# Shaping a nanobody against GL23466 from Sophophora

This site on GL23466, from Sophophora, poses a mixed chemical problem. Leucine, isoleucine and methionine lie among charged side chains, spread over helices and a long loop. A binder has to cover the greasy parts without stranding polar groups away from water.

Target: MSSTNLDYENISQRREKLPQDVCRLIMQGRQAKGLSQKDLASKICEKPQVIGDYEAGRGIPKDQVLAKIERIIGIKLRGKNRGMPLETMGKKK

Starting nanobody: QLQLVESGGGLVQPGGSLRLSCEASGFTIRGIDMAWYRQAPGKQRELVAFINLVDQKHYADSVKGRFTISRDNAKNTVYLQMNSLRPEDTAIYYCAKIETLFYPRVKIYWGKGTPVTVSS

Here is the predicted structure of the unmutated complex.
């Protein structure tokens, strides 16, 4: 994502691609779960190509797809605390 | 068998520094979510510092700028460098391995803890 062409009302990039750090989180988080791209895609009901595209930063991400990925790999992919666990405790007290 | 053994705690004067070490055995720390927590007497255990699978770091507001988490994959060891220590940093410090489970739940494997006392 290039910040040089992004401004409030006129975006020279027509849509925003995933930041590289998010792409790395998806790939590494998937691998940490022992999942292939096909496995992760199946778990979120998407075609395998979608995971490959997200990990490579290709195309424009959909928020609902990111939310589904977060739930499988357990890592926040959006917001200020991305990179932290989605659930910090895991279990009730 | 998984174990986390902390060391480096002790008594230190305000303004001083300590470096805590957490040596892991039974798994390799490379690409693993690791954290330091602390628990002061009468208080709940709280997250102090977190280093994720791609070495991004997060800190509690109370320690930002003073504490640094790091890891040495070759020694299978996680560190917490604590500078400018204050009496309110007095606590038992715990190393933790954070494992995300299926259905975005986490399991936390705790070390035994190492006490840190900051007092004059």
């Amino acid at each position: 994502m290039s910040s040089t062409n992004l401004d409030y009302e006129n975006i020279s990039q027509r849509r925003e691609k995933l930041p590289q750090d998010v792409c790395r989180l998806i790939m590494q988080g998937r691998q940490a779960k022992g999942l292939s791209q096909k496995d992760l895609a199946s778990k979120i009901c998407e075609k395998p190509q979608v995971i490959g595209d997200y990990e490579a930063g290709r195309g424009i991400p959909k928020d609902q797809v990111l939310a589904k990925i977060e739930r499988i790999i357990g890592i926040k992919l959006r917001g200020k605390n991305r990179g932290m666990p989605l659930e910090t405790m895991g279990k009730k007290k | 068998q998984l174990q986390l053994v902390e060391s480096g705690g002790g008594l230190v004067q305000p303004g001083g520094s300590l470096r805590l070490s957490c040596e892991a055995s039974g798994f390799t720390i490379r690409g693993i979510d690791m954290a330091w927590y602390r628990q002061a007497p009468g208080k709940q255990r709280e997250l102090v510092a977190f280093i994720n699978l791609v070495d991004q770091k997060h800190y509690a507001d109370s320690v930002k700028g003073r504490f640094t988490i790091s890891r040495d994959n070759a020694k299978n060891t996680v560190y917490l460098q604590m500078n400018s220590l204050r009496p309110e940093d007095t606590a038992i410090y715990y190393c933790a391995k954070i494992e995300t489970l299926f259905y975005p739940r986490v399991k936390i494997y705790w070390g035994k803890g190492t006490p840190v006392t900051v007092s004059s």

The structures and binding effects below are plausible, but all are computed rather than measured. Numbering is sequential along each chain, with no antibody scheme. Every mutation is in the binder and is made on the incumbent, the best design so far.

## Mutant 1: Val54 to Ile

Val54, in CDR2, rests against target Arg24 and Gln28. Carrying Ile here, the binder is predicted to bind far better than the start, and it becomes the incumbent.

Ile54 keeps both contacts and adds target Asp21 and Leu25, while binder Gln56 gains a hydrogen bond to that aspartate. The extra carbon probably fills space along the helix.

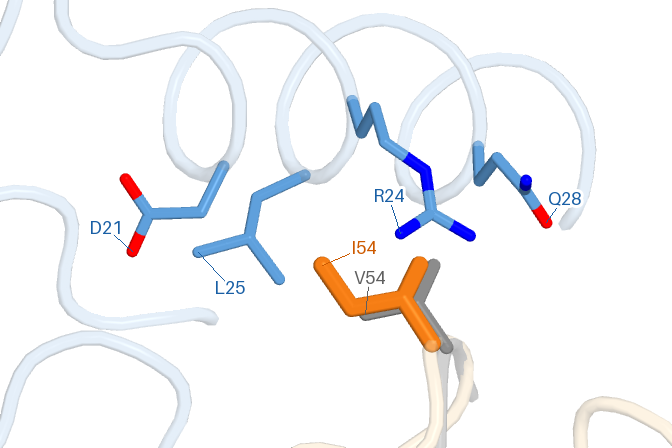
Val54 to Ile, with the old side chain gray, the new one orange, and target Asp21, Arg24, Leu25 and Gln28 blue. In every panel, a dashed line is a polar contact in that particular model; some don't hold up in repeat predictions, and the text doesn't count them.

## Mutant 2: Leu53 to His

Neighboring Leu53 lies against target Gln28 and Ile75. As a result of the change to His, much predicted affinity is lost, and Leu stays.

No reliable binding arrangement emerges. A flat, polar ring may be a poor substitute for hydrocarbon beside target Ile75.

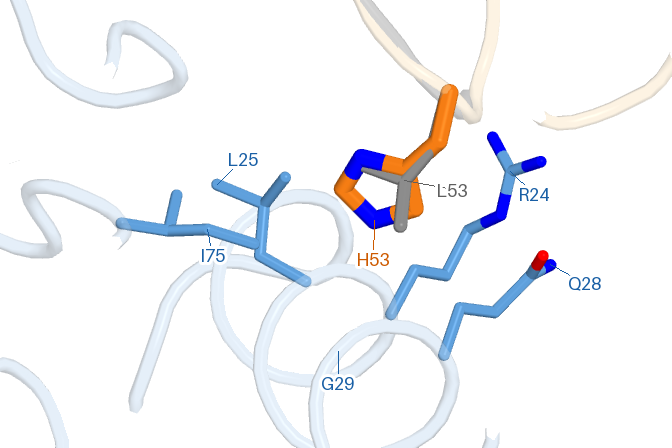
Leu53 to His, overlaid on the incumbent's pose near target Leu25, Gln28 and Ile75.

## Mutant 3: Leu101 to Tyr

Leu101, in CDR3, only grazes target Lys33 and Gly74. Placed in the incumbent, Tyr seems inconsequential for modelled binding and is not kept.

Tyr101 hydrogen-bonds to target Lys33 through its backbone, so the ring itself apparently adds little.

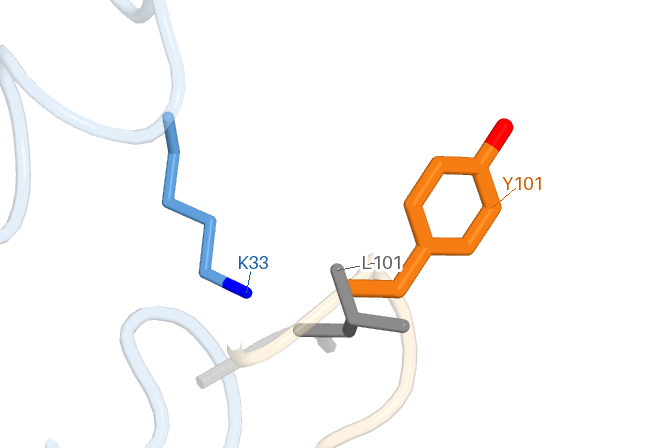
Leu101 to Tyr beside target Lys33.

## Mutant 4: Tyr103 to His, Val106 to Asp

In CDR3, Tyr103 leans on target Arg71 and Leu86, and Val106 brushes target Glu87 and Met89. Following both mutations, predicted affinity decreases, so the incumbent stands.

Both new residues make only faint contact. Asp106 brings a negative charge near target Glu87, a plausible source of repulsion, though the two effects are not separated.

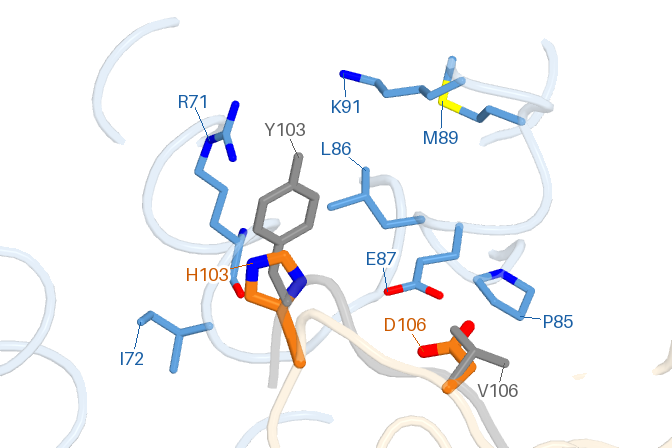
Tyr103 to His and Val106 to Asp near target Arg71, Leu86, Glu87 and Met89.

## Mutant 5: Phe50 to Val, Ile54 to Phe

In CDR2, Phe50 covers target Met84, Pro85 and Met89, while Ile54 lines the target helix from Asp21 to Gln28. Carrying both mutations, the binder is severely impaired in predicted binding, and neither is kept.

It docks differently: Val50 has no stable partner, and Phe54 meets a patch including target Leu18, Val22 and Leu66. Lost loop packing, crowding at the helix, or both could explain the move.

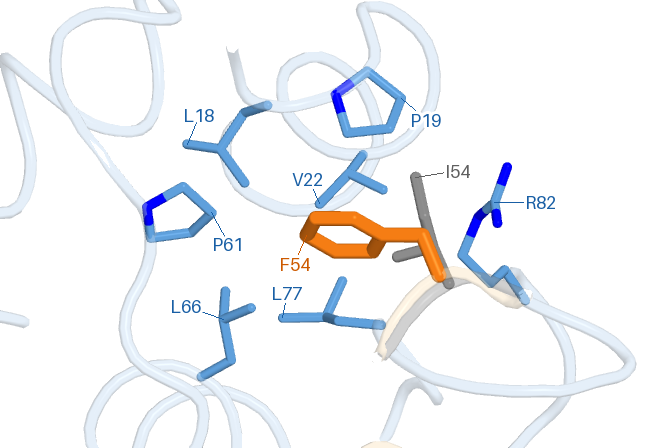
Ile54 to Phe, with the old binder overlaid on the new pose near target Leu18, Val22, Leu66 and Arg82.

## Mutant 6: Leu53 to Ile, His58 to Phe

Leu53 contacts target Gln28 and Ile75. His58, also in CDR2, hydrogen-bonds to the target's Arg82 backbone and lies over its Gly83 and Met84. With these mutations, computed affinity is neither gained nor lost, and the incumbent remains.

Ile53 trades target Ile75 for Leu25. Phe58 gives up the hydrogen bond but reaches target Asn81. The changes may each be neutral, or they may cancel.

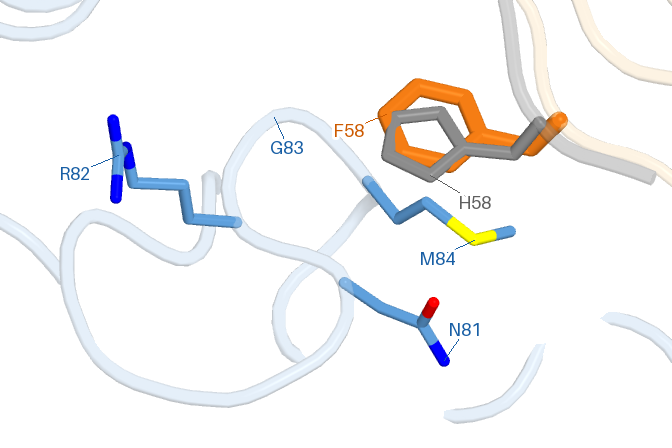
His58 to Phe beside target Asn81, Arg82, Gly83 and Met84.

## Mutant 7: Thr100 to Asp, Phe102 to Tyr

In CDR3, Thr100 touches target Pro85 and uses its backbone to hydrogen-bond to target Lys33. Phe102 skims target Lys33, Arg71 and Ile72. The two mutations seem highly unfavorable to predicted binding and are dropped.

The complex is too uncertain to read contacts from. One possibility is that Asp100 puts a poorly solvated charge against the target's backbone carbonyls.

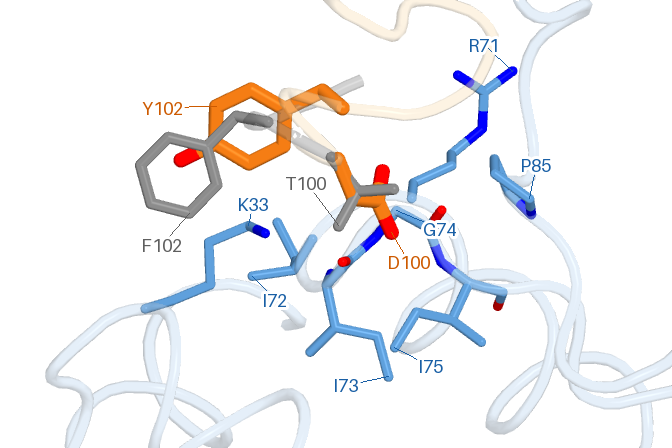
Thr100 to Asp and Phe102 to Tyr, overlaid on the incumbent's pose near target Lys33, Ile72, Ile73 and Pro85.

## Mutant 8: His58 to Phe, Ile98 to Val

His58 holds the target loop from Arg82 to Met84, and Ile98, in CDR3, touches target Met89. Following these mutations, predicted affinity increases, and both join Ile54 in the new incumbent.

Phe58 spans target Asn81 through Met84, whereas Val98 just reaches target Pro85. Broader ring packing is an appealing explanation, but Phe58 brings no net gain in mutant 6, so its companion mutation seems to matter.

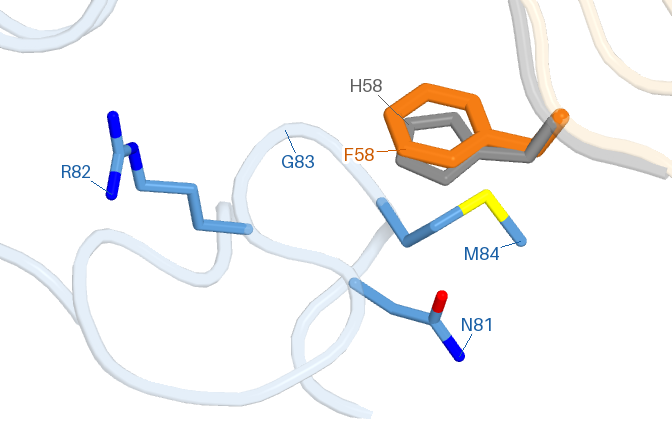
His58 to Phe against target Asn81 through Met84.

## Mutant 9: Phe50 to Lys, Asn52 to Ser

Phe50 sits on target Met84 and Pro85, and its CDR2 neighbor Asn52 hydrogen-bonds to the backbone of target Gly83. Carrying Lys and Ser, the binder is predicted to bind far worse than the incumbent, which stays.

No dependable pose is found. Lys would put charge on a nonpolar patch, and Ser may be too short for the hydrogen bond.

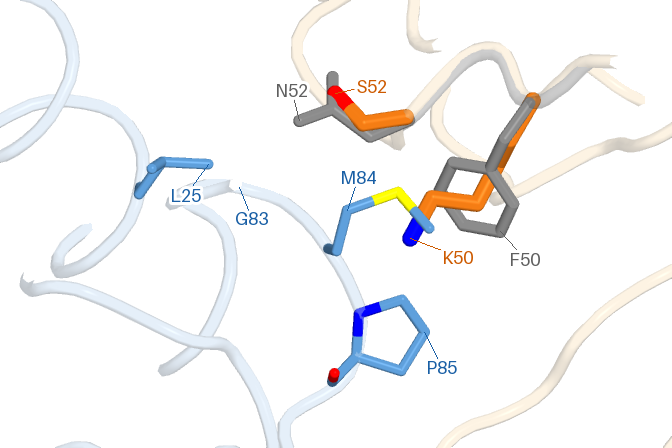
Phe50 to Lys and Asn52 to Ser, overlaid on the incumbent's pose near target Gly83, Met84 and Pro85.

## Mutant 10: Asn52 to Ser, Thr100 to Asn

Asn52 bonds to target Gly83, and Thr100 meets target Lys33 and Pro85. As a result of the two mutations, modelled affinity falls sharply, and both are discarded.

Ser52 loses the hydrogen bond, and binder Phe58 slips off target Arg82. Asn100 retains the threonine's contacts and adds target Gly74. Suspicion therefore falls on Ser52, shared with mutant 9, although it is not tested alone.

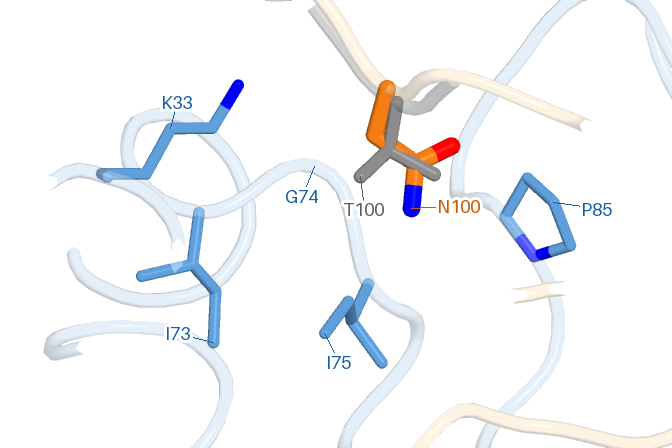
Thr100 to Asn near target Lys33, Gly74 and Pro85.

## Mutant 11: Phe102 to Leu, Tyr103 to Gly

Phe102 touches target Ile72. Tyr103 rests on target Arg71 and Leu86, sharing a backbone hydrogen bond with the arginine. Replacing both rings seems to leave predicted binding unchanged, and the incumbent holds.

Leu102 contacts target Lys33 and Ile72, and Gly103 bonds backbone to backbone with that isoleucine. Neither ring looks essential, which adds to the suspicion of Asp106 in mutant 4.

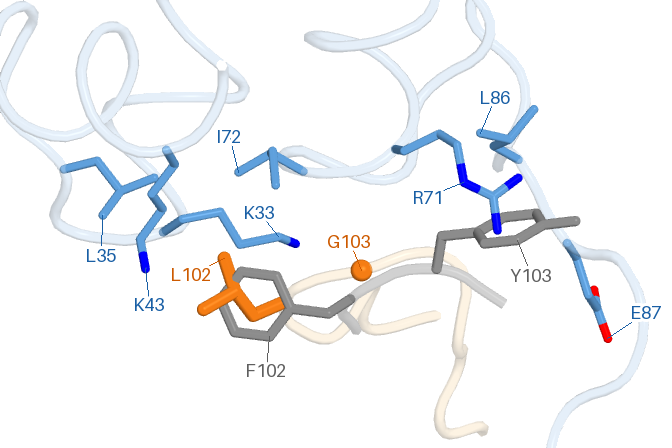
Phe102 to Leu and Tyr103 to Gly near target Lys33, Arg71, Ile72 and Leu86.

## Mutant 12: Phe58 to Leu

Phe58 covers target Asn81 through Met84. Following the change to Leu, predicted affinity decreases steeply, so Phe stays.

Leu58 reaches target Asn81 and Met84 but misses the Arg82 and Gly83 between them. This single mutation suggests that hydrophobicity is not enough: a flat ring probably lies better over the backbone exposed at a glycine.

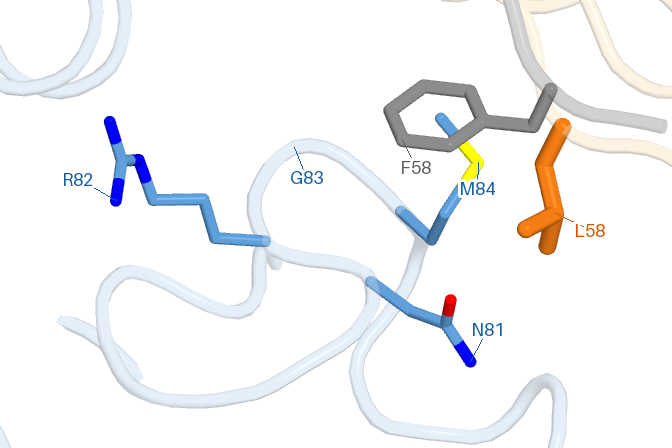
Phe58 to Leu beside target Asn81, Arg82, Gly83 and Met84.

## Mutant 13: Lys107 to Glu

Lys107, in CDR3, has no persistent contact with the target. Carrying Glu, the binder matches the incumbent in computed binding, and the mutation is left out.

Glu107 finds no partner either, which is likely why the charge reversal is tolerated.

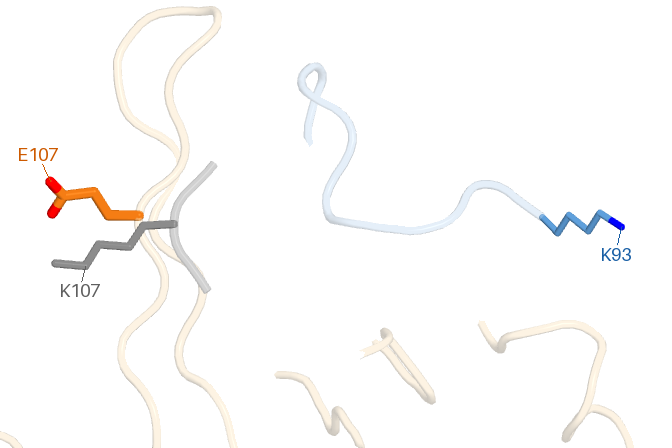
Lys107 to Glu, shown with target Lys93.

## Mutant 14: Pro104 to Gly, Val106 to Leu

Both original CDR3 residues lean on target Glu87. As a result of the mutations, predicted affinity is gained, and this mutant becomes the incumbent.

Leu106 settles on target Pro85 and Met89, while Gly104 makes only glancing contacts. Binder Tyr37 and Thr100 gain hydrogen bonds to the backbones of target Met89 and Ile73, respectively, and binder Phe102 reaches target Lys43. A freer backbone, a longer side chain, or both may help CDR3 seat itself.

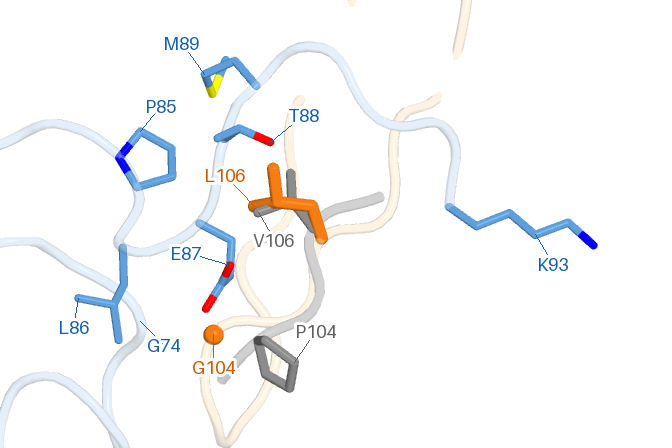
Pro104 to Gly and Val106 to Leu near target Pro85, Leu86, Glu87 and Met89.

## Mutant 15: Ile32 to Thr, Leu106 to Val

Ile32, in CDR1, makes no lasting target contact, and Leu106 sits on target Pro85 and Met89. These mutations seem inconsequential for predicted binding and are not adopted.

Thr32 stays out of contact, Val106 touches only lightly, and binder Tyr37, Leu47 and Phe50 lose interactions with target Met89. The contacts do not explain the level result, which cautions against crediting Leu106 alone for mutant 14.

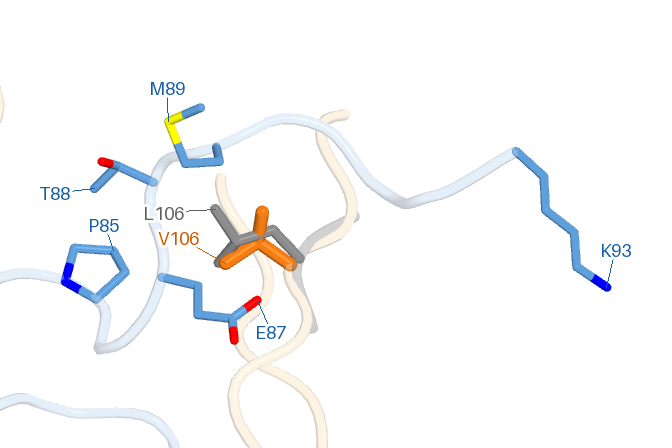
Leu106 to Val near target Pro85, Glu87 and Met89.

## Mutant 16: Ile54 to Gln, Gln56 to Leu

In CDR2, Ile54 lies along target Arg24, Leu25 and Gln28, and Gln56 hydrogen-bonds to target Asp21. Following both mutations, predicted affinity drops far below that of the incumbent.

Gln54 gains a hydrogen bond to target Gln28 but loses target Arg24. Leu56 cannot bond to target Asp21, and binder Phe58 loses target Arg82. The pair probably puts polar and nonpolar groups each where the other fits better.

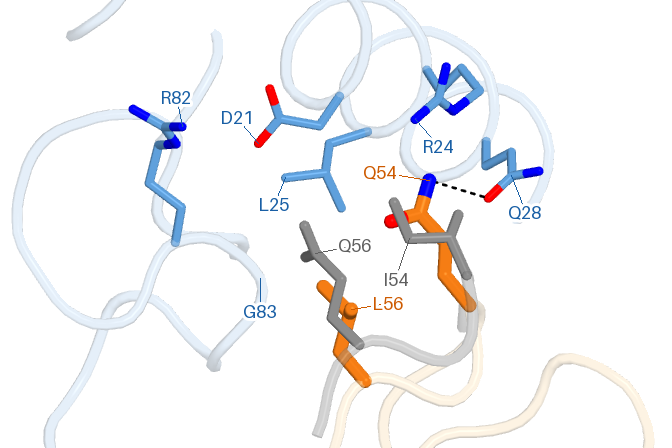
Ile54 to Gln and Gln56 to Leu near target Asp21, Arg24, Leu25, Gln28 and Arg82.

## What the target wants

The best design is mutant 14, predicted with a confident interface to bind far better than the start. It carries Val54 to Ile, His58 to Phe, Ile98 to Val, Pro104 to Gly and Val106 to Leu.

Final nanobody: QLQLVESGGGLVQPGGSLRLSCEASGFTIRGIDMAWYRQAPGKQRELVAFINLIDQKFYADSVKGRFTISRDNAKNTVYLQMNSLRPEDTAIYYCAKVETLFYGRLKIYWGKGTPVTVSS

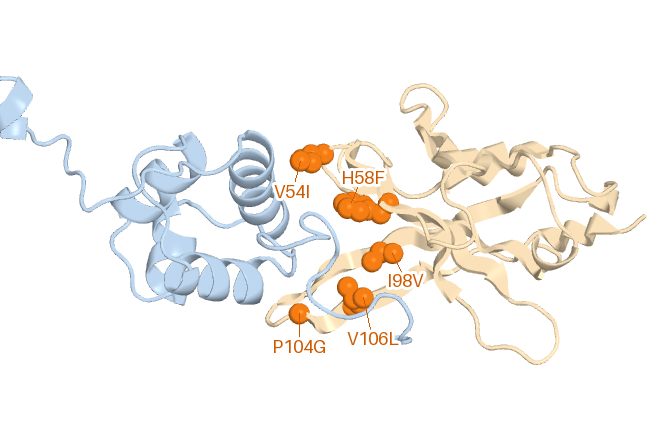
The final complex, with the target pale blue, the binder pale orange and side chains that differ from the start as orange spheres.

The predictions favor an interface anchored by CDR2. Against the target helix, they prefer aliphatic side chains at binder positions 53 and 54, with Gln56 bonding to target Asp21. Over the target loop from Asn81 to Pro85, they favor binder rings at 50 and 58 and a hydrogen bond from Asn52. Single mutations support Leu53, Ile54 and Phe58, while the rest is inferred from pairs.

In CDR3, they favor a small, neutral Thr100 and the combination of Gly104 with a nonpolar residue at 106. Binder positions 101 to 103 and 107 look more forgiving. The changes to avoid, on these predictions, are His at 53 and Leu at 58, and probably also a shorter side chain at 52, a polar or aromatic one at 54, and charge at 50, 100 or 106.